# Editing a minibinder against a GFA family protein

This site asks a binder to solve two chemical problems at once. It offers aromatic and aliphatic side chains that favor nonpolar cover, but sets them among charged groups that need either water or a polar partner. The target is a GFA family protein from Alphaproteobacteria, and the binder has 69 residues. All structures and changes in binding here come from prediction, not measurement.

Target sequence: MTSEDAIHRGGCLCGACRFEARGAPTDTGYCHCRMCQRSSGAPAQTFALYPEDRFRYVAGTPSVYRSSDWGVREFCPVCGSQLAFRDADGVSLNTGCLDAPETMPPRRHIYCDSRIAWFDTADDLPRE

Starting binder: QETLGARHRRLMREAKELYPQLAQPDVASEFKDAIQPAFYALKKDNPGLSAPEFRERFMGEVAEYVASQ

The binder's first helix and the loop before it meet target Asp89, Ile110, Tyr111, Asp113 and Glu128. Its second helix runs past Asp113, Tyr111 and Trp70. Each mutant is built on and compared with the working design, the best so far, which is initially the starting binder.

## Mutant 1: Q36T

Q36T ranks about level with the working design and is not kept. Binder Gln36, in the second helix, rests against target Trp70, and threonine does the same. A shorter polar side chain appears sufficient for this contact.

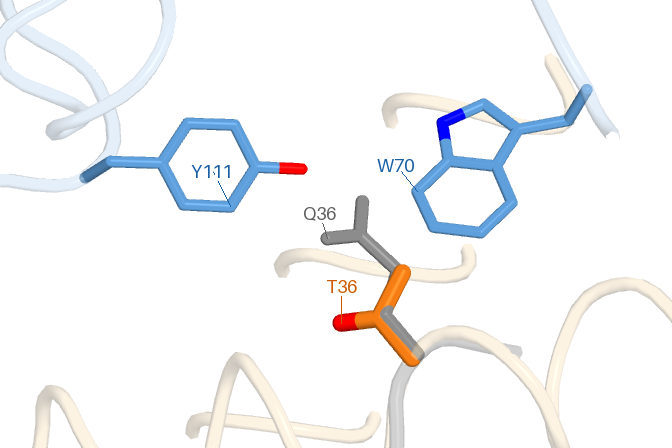
Q36T near target Trp70 and Tyr111, with the old side chain gray, the new one orange and target residues blue. Throughout, dashed lines are the polar contacts of just the one model drawn; the discussion ignores those that don't recur across predictions.

## Mutant 2: S29A

S29A ranks worse. Binder Ser29, in the second helix, only grazes target Arg34 and Ser114. Removing its hydroxyl leaves the complex without a reliable placement, which such faint contacts do little to explain.

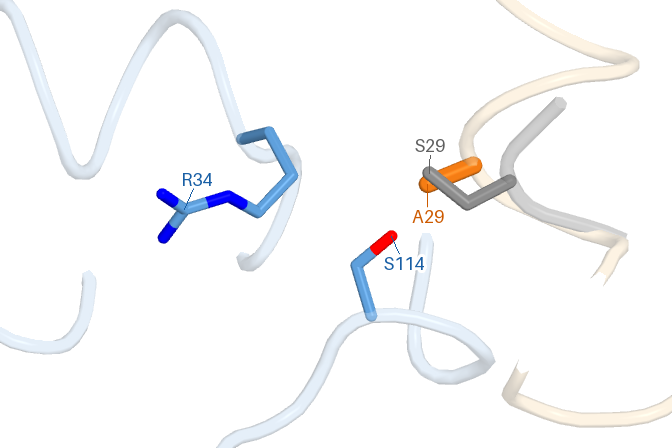
S29A beside target Arg34 and Ser114.

## Mutant 3: K16L

K16L is predicted to bind more weakly. Binder Lys16 forms a salt bridge from the first helix to target Asp113. Leucine cannot pair with a carboxylate, a likely reason that the mutant's position on the target becomes uncertain.

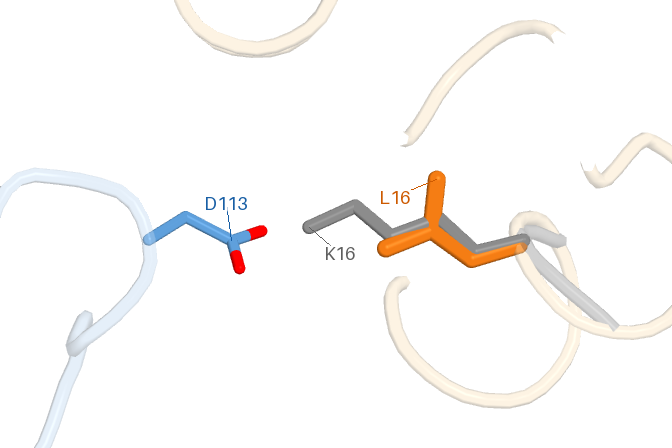
K16L, overlaid on the earlier design's pose, with target Asp113.

## Mutant 4: G5H

Predicted affinity is lower with G5H. Binder Gly5, early in the first helix, hydrogen-bonds through its backbone to target Asp89. The mutant has no dependable docking, perhaps because a ring crowds this close backbone approach.

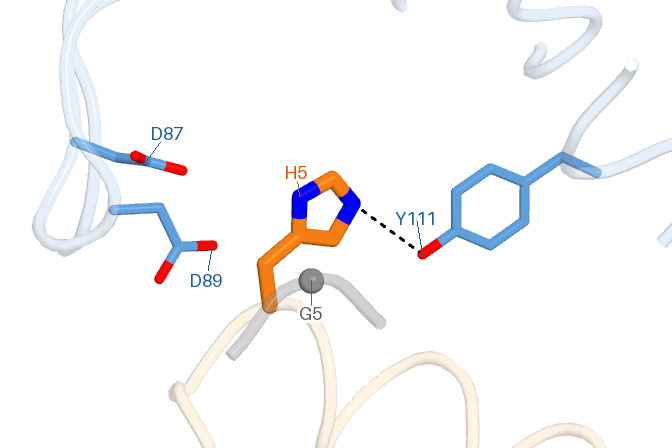
G5H near target Asp87, Asp89 and Tyr111.

## Mutant 5: A28G and Q36N

Together, A28G and Q36N are expected to hurt. In the binder's second helix, Ala28 touches target Asp113 and Gln36 touches Trp70. Glycine removes a methyl and tends to loosen helices, while asparagine shortens the amide's reach. Either could account for the poorly defined complex.

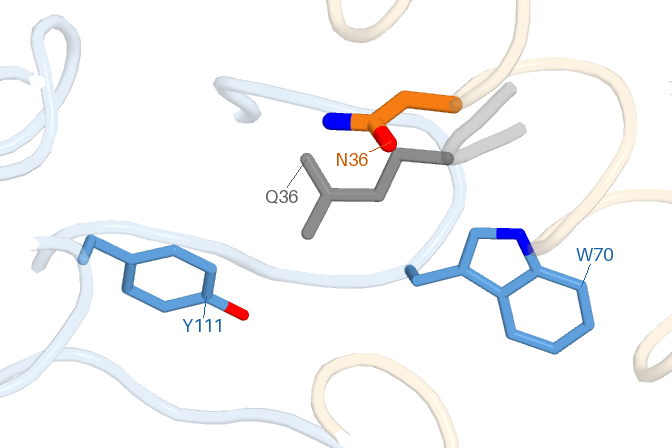
Q36N near target Trp70 and Tyr111.

## Mutant 6: R9Y and P37W

The mutant with R9Y and P37W ranks worse. Binder Arg9, in the first helix, lies against target Ile110 and Tyr111 and forms a salt bridge with Glu128, though it sits near the like charge of Arg108. Binder Pro37 meets Trp70 from the second helix. No clear binding mode emerges, and lost charge and added bulk are both possible causes.

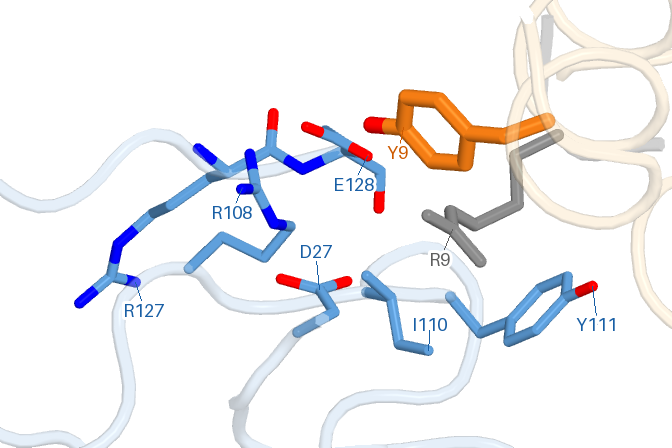
R9Y, overlaid on the earlier design's pose, with target Arg108, Ile110, Tyr111 and Glu128.

## Mutant 7: Q36I

Q36I lowers predicted affinity. Isoleucine might seem a natural partner for target Trp70, which binder Gln36 contacts, yet the placement becomes unreliable. Threonine is also branched and is tolerated, so the trouble may be greater size or lost polarity.

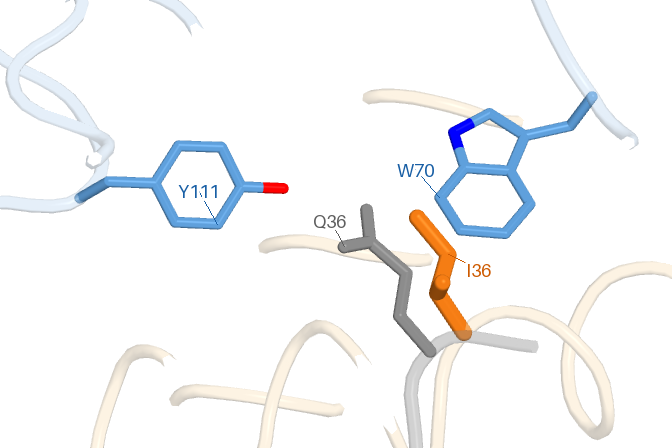
Q36I beside target Trp70 and Tyr111.

## Mutant 8: T3H and Y40W

Combining T3H with Y40W is predicted to weaken binding. Binder Thr3, in the opening loop, leans on target Asp89, and Tyr40, in the second helix, lies against Trp70. Both replacements are larger and may fit poorly, but the unresolved pose cannot be traced to either alone.

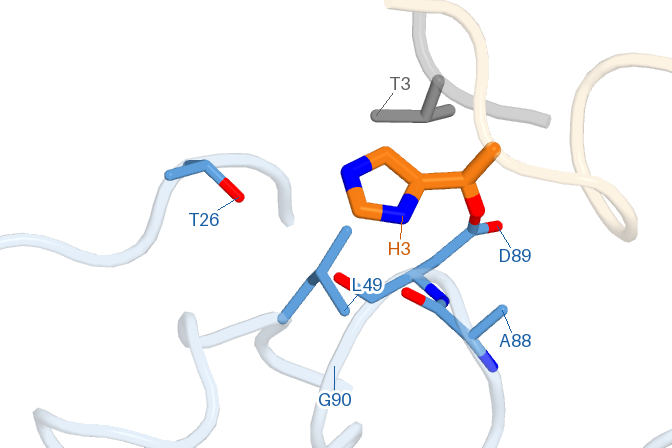
T3H near target Thr26, Ala88 and Asp89.

## Mutant 9: G5F

G5F ranks worse. Like histidine, phenylalanine puts a ring where the binder's backbone bonds to target Asp89, and docking is again uncertain. Similar results from a polar and a nonpolar ring suggest a shortage of space.

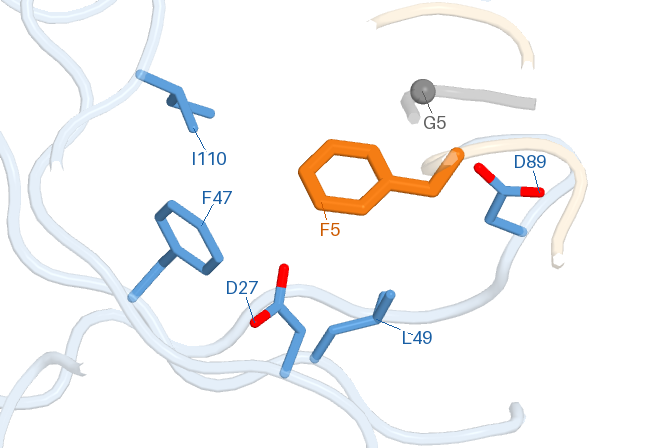
G5F among target Phe47, Leu49, Asp89 and Ile110.

## Mutant 10: Q36R

Q36R is expected to hurt. Arginine can stack on tryptophan, but replacing binder Gln36 beside target Trp70 yields no trustworthy arrangement. Its length or charge may be unsuitable, since the only tolerated replacement is small and neutral.

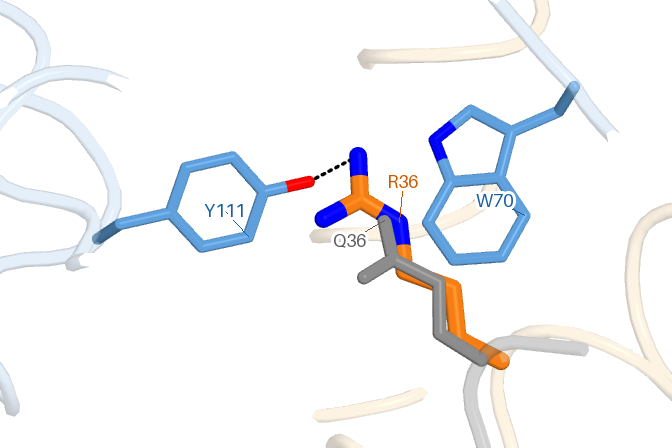
Q36R near target Trp70 and Tyr111.

## Mutant 11: H8F

H8F is predicted to bind far more tightly and becomes the working design. Binder His8, in the first helix, both touches and hydrogen-bonds to target Tyr111. Phenylalanine keeps the ring contact without the bond, and binder Arg9 no longer sits close to target Arg108.

A nonpolar ring probably covers the tyrosine at less cost, because histidine must shed bound water to do so. Reduced charge repulsion may also contribute.

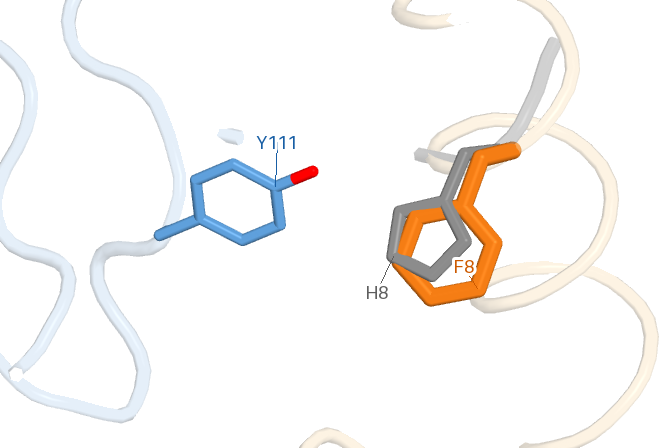
H8F against target Tyr111.

## Mutant 12: K16Y and V27I

With K16Y and V27I, predicted affinity is far lower. Tyrosine removes the charge that binder Lys16 offers target Asp113, while Val27, in the second helix, has no steady target contact to lose. The pose is indeterminate. The resemblance to K16L points toward the salt bridge, though V27I is not tested separately.

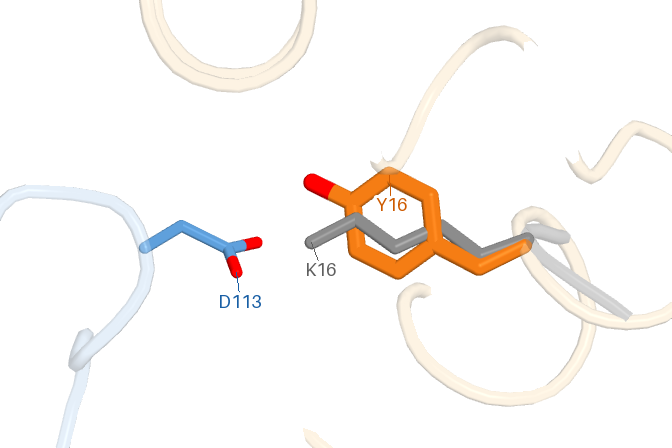
K16Y, overlaid on the earlier design's pose, with target Asp113.

## Mutant 13: P25F

P25F ranks worse. Binder Pro25, in the loop before the second helix, just brushes target Asp113. Phenylalanine skims Asp113 and Arg115 without settling against either. The loop may lose useful rigidity while gaining little contact.

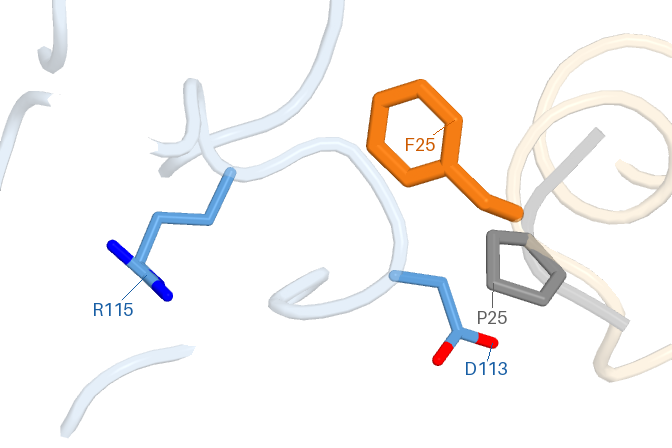
P25F near target Asp113 and Arg115.

## Mutant 14: S29A and K32N

S29A with K32N is expected to help, and both edits enter the working design. In the binder's second helix, Ala29 sits against target Asp113 and Ser114, where serine only grazed Arg34 and Ser114. Asn32 trades lysine's contact with Tyr111 for a hydrogen bond to Asp113, and binder Met12 gains contact with Tyr111.

The smaller residues may let the helix nestle closer. S29A alone ranks worse in mutant 2, but that design lacks Phe8 as well as Asn32, so the credit stays with the pair.

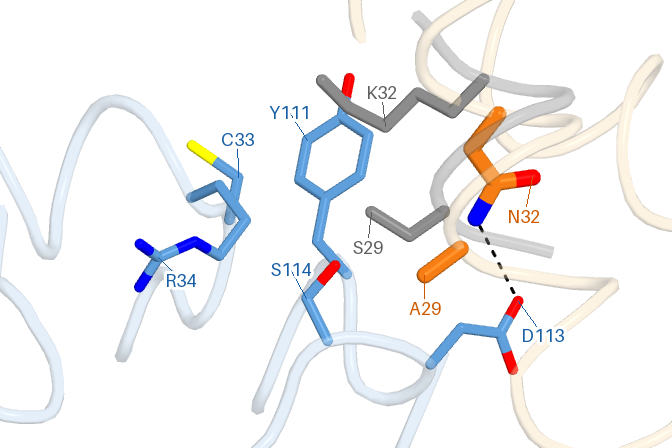
S29A and K32N with target Arg34, Tyr111, Asp113 and Ser114.

## Mutant 15: M12L

Predicted affinity is higher with M12L, which is carried forward. Binder Met12, in the first helix, lies against target Tyr111, whereas leucine scarcely reaches it. The contacts do not explain the gain, though the less flexible leucine might steady the binder's own fold.

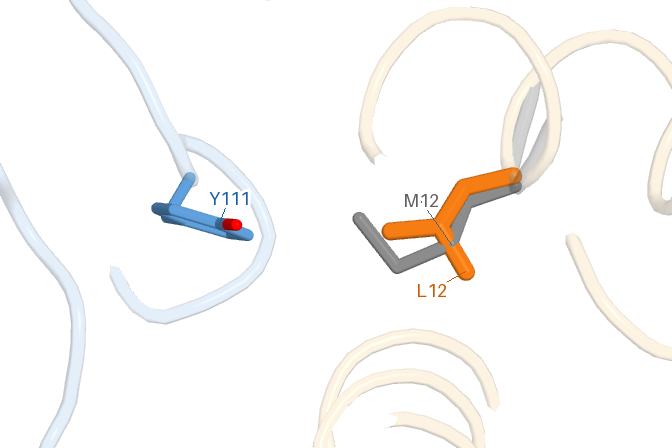
M12L beside target Tyr111.

## Mutant 16: N32Y

N32Y ranks far worse. Binder Tyr32 touches target Cys33 and Tyr111, but the asparagine's hydrogen bond to Asp113 disappears, as does binder Ala29's contact with Asp113. The ring seems to disrupt a close polar fit worth more than the new packing.

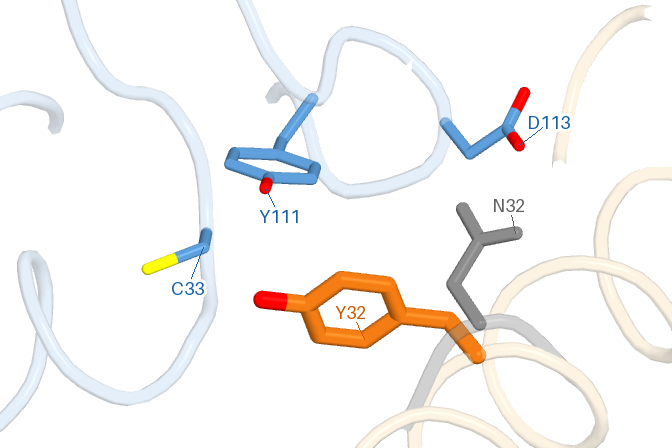
N32Y among target Cys33, Tyr111 and Asp113.

## Mutant 17: R9L and Y40M

R9L with Y40M is predicted to bind far more weakly, and the complex cannot be placed with confidence. Leucine cannot keep binder Arg9's salt bridge to target Glu128, and methionine removes the ring that binder Tyr40 sets against Trp70. Either loss could matter.

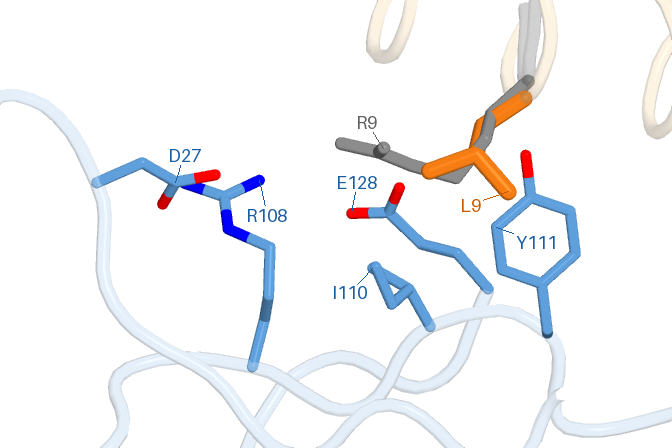
R9L near target Ile110, Tyr111 and Glu128.

## The final design

Mutant 15 is the best overall, carrying H8F, M12L, S29A and K32N. It ranks far better than the start, and its predicted interface is confident.

Final binder: QETLGARFRRLLREAKELYPQLAQPDVAAEFNDAIQPAFYALKKDNPGLSAPEFRERFMGEVAEYVASQ

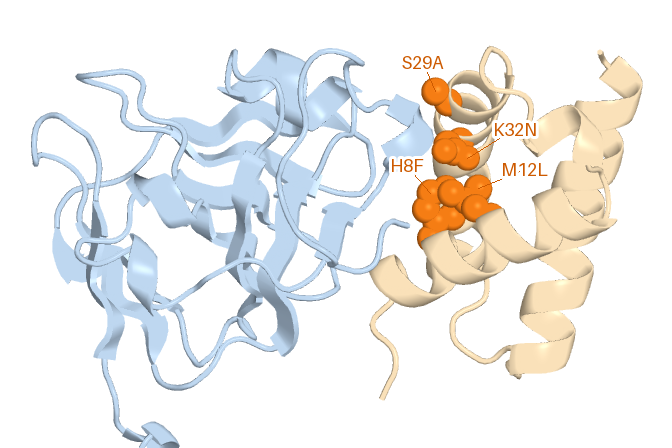
The final complex, with the target pale blue, the binder pale orange and side chains that differ from the start as orange spheres.

## What this target wants

The predictions favor a nonpolar ring at binder position 8 against target Tyr111, with leucine nearby at 12. Around target Asp113, they favor a positive Lys16, a short hydrogen-bonding Asn32 and small alanines at 28 and 29, although Ala29 is supported only alongside Phe8 and Asn32.

At target Asp89, the preferred arrangement is binder Thr3 with backbone hydrogen bonds from Leu4 and Gly5. Binder Arg9 supplies both a long side chain for target Ile110 and Tyr111 and a charge for Glu128. Target Trp70 is met by binder Pro37, Tyr40 and a neutral polar residue at 36, either glutamine or threonine. Binder positions 3, 9, 28, 37 and 40 are changed only in pairs, so their individual needs are less certain.

The predictions disfavor rings at binder positions 5, 25 and 32, isoleucine or arginine at 36, and uncharged replacements for the salt-bridging residues.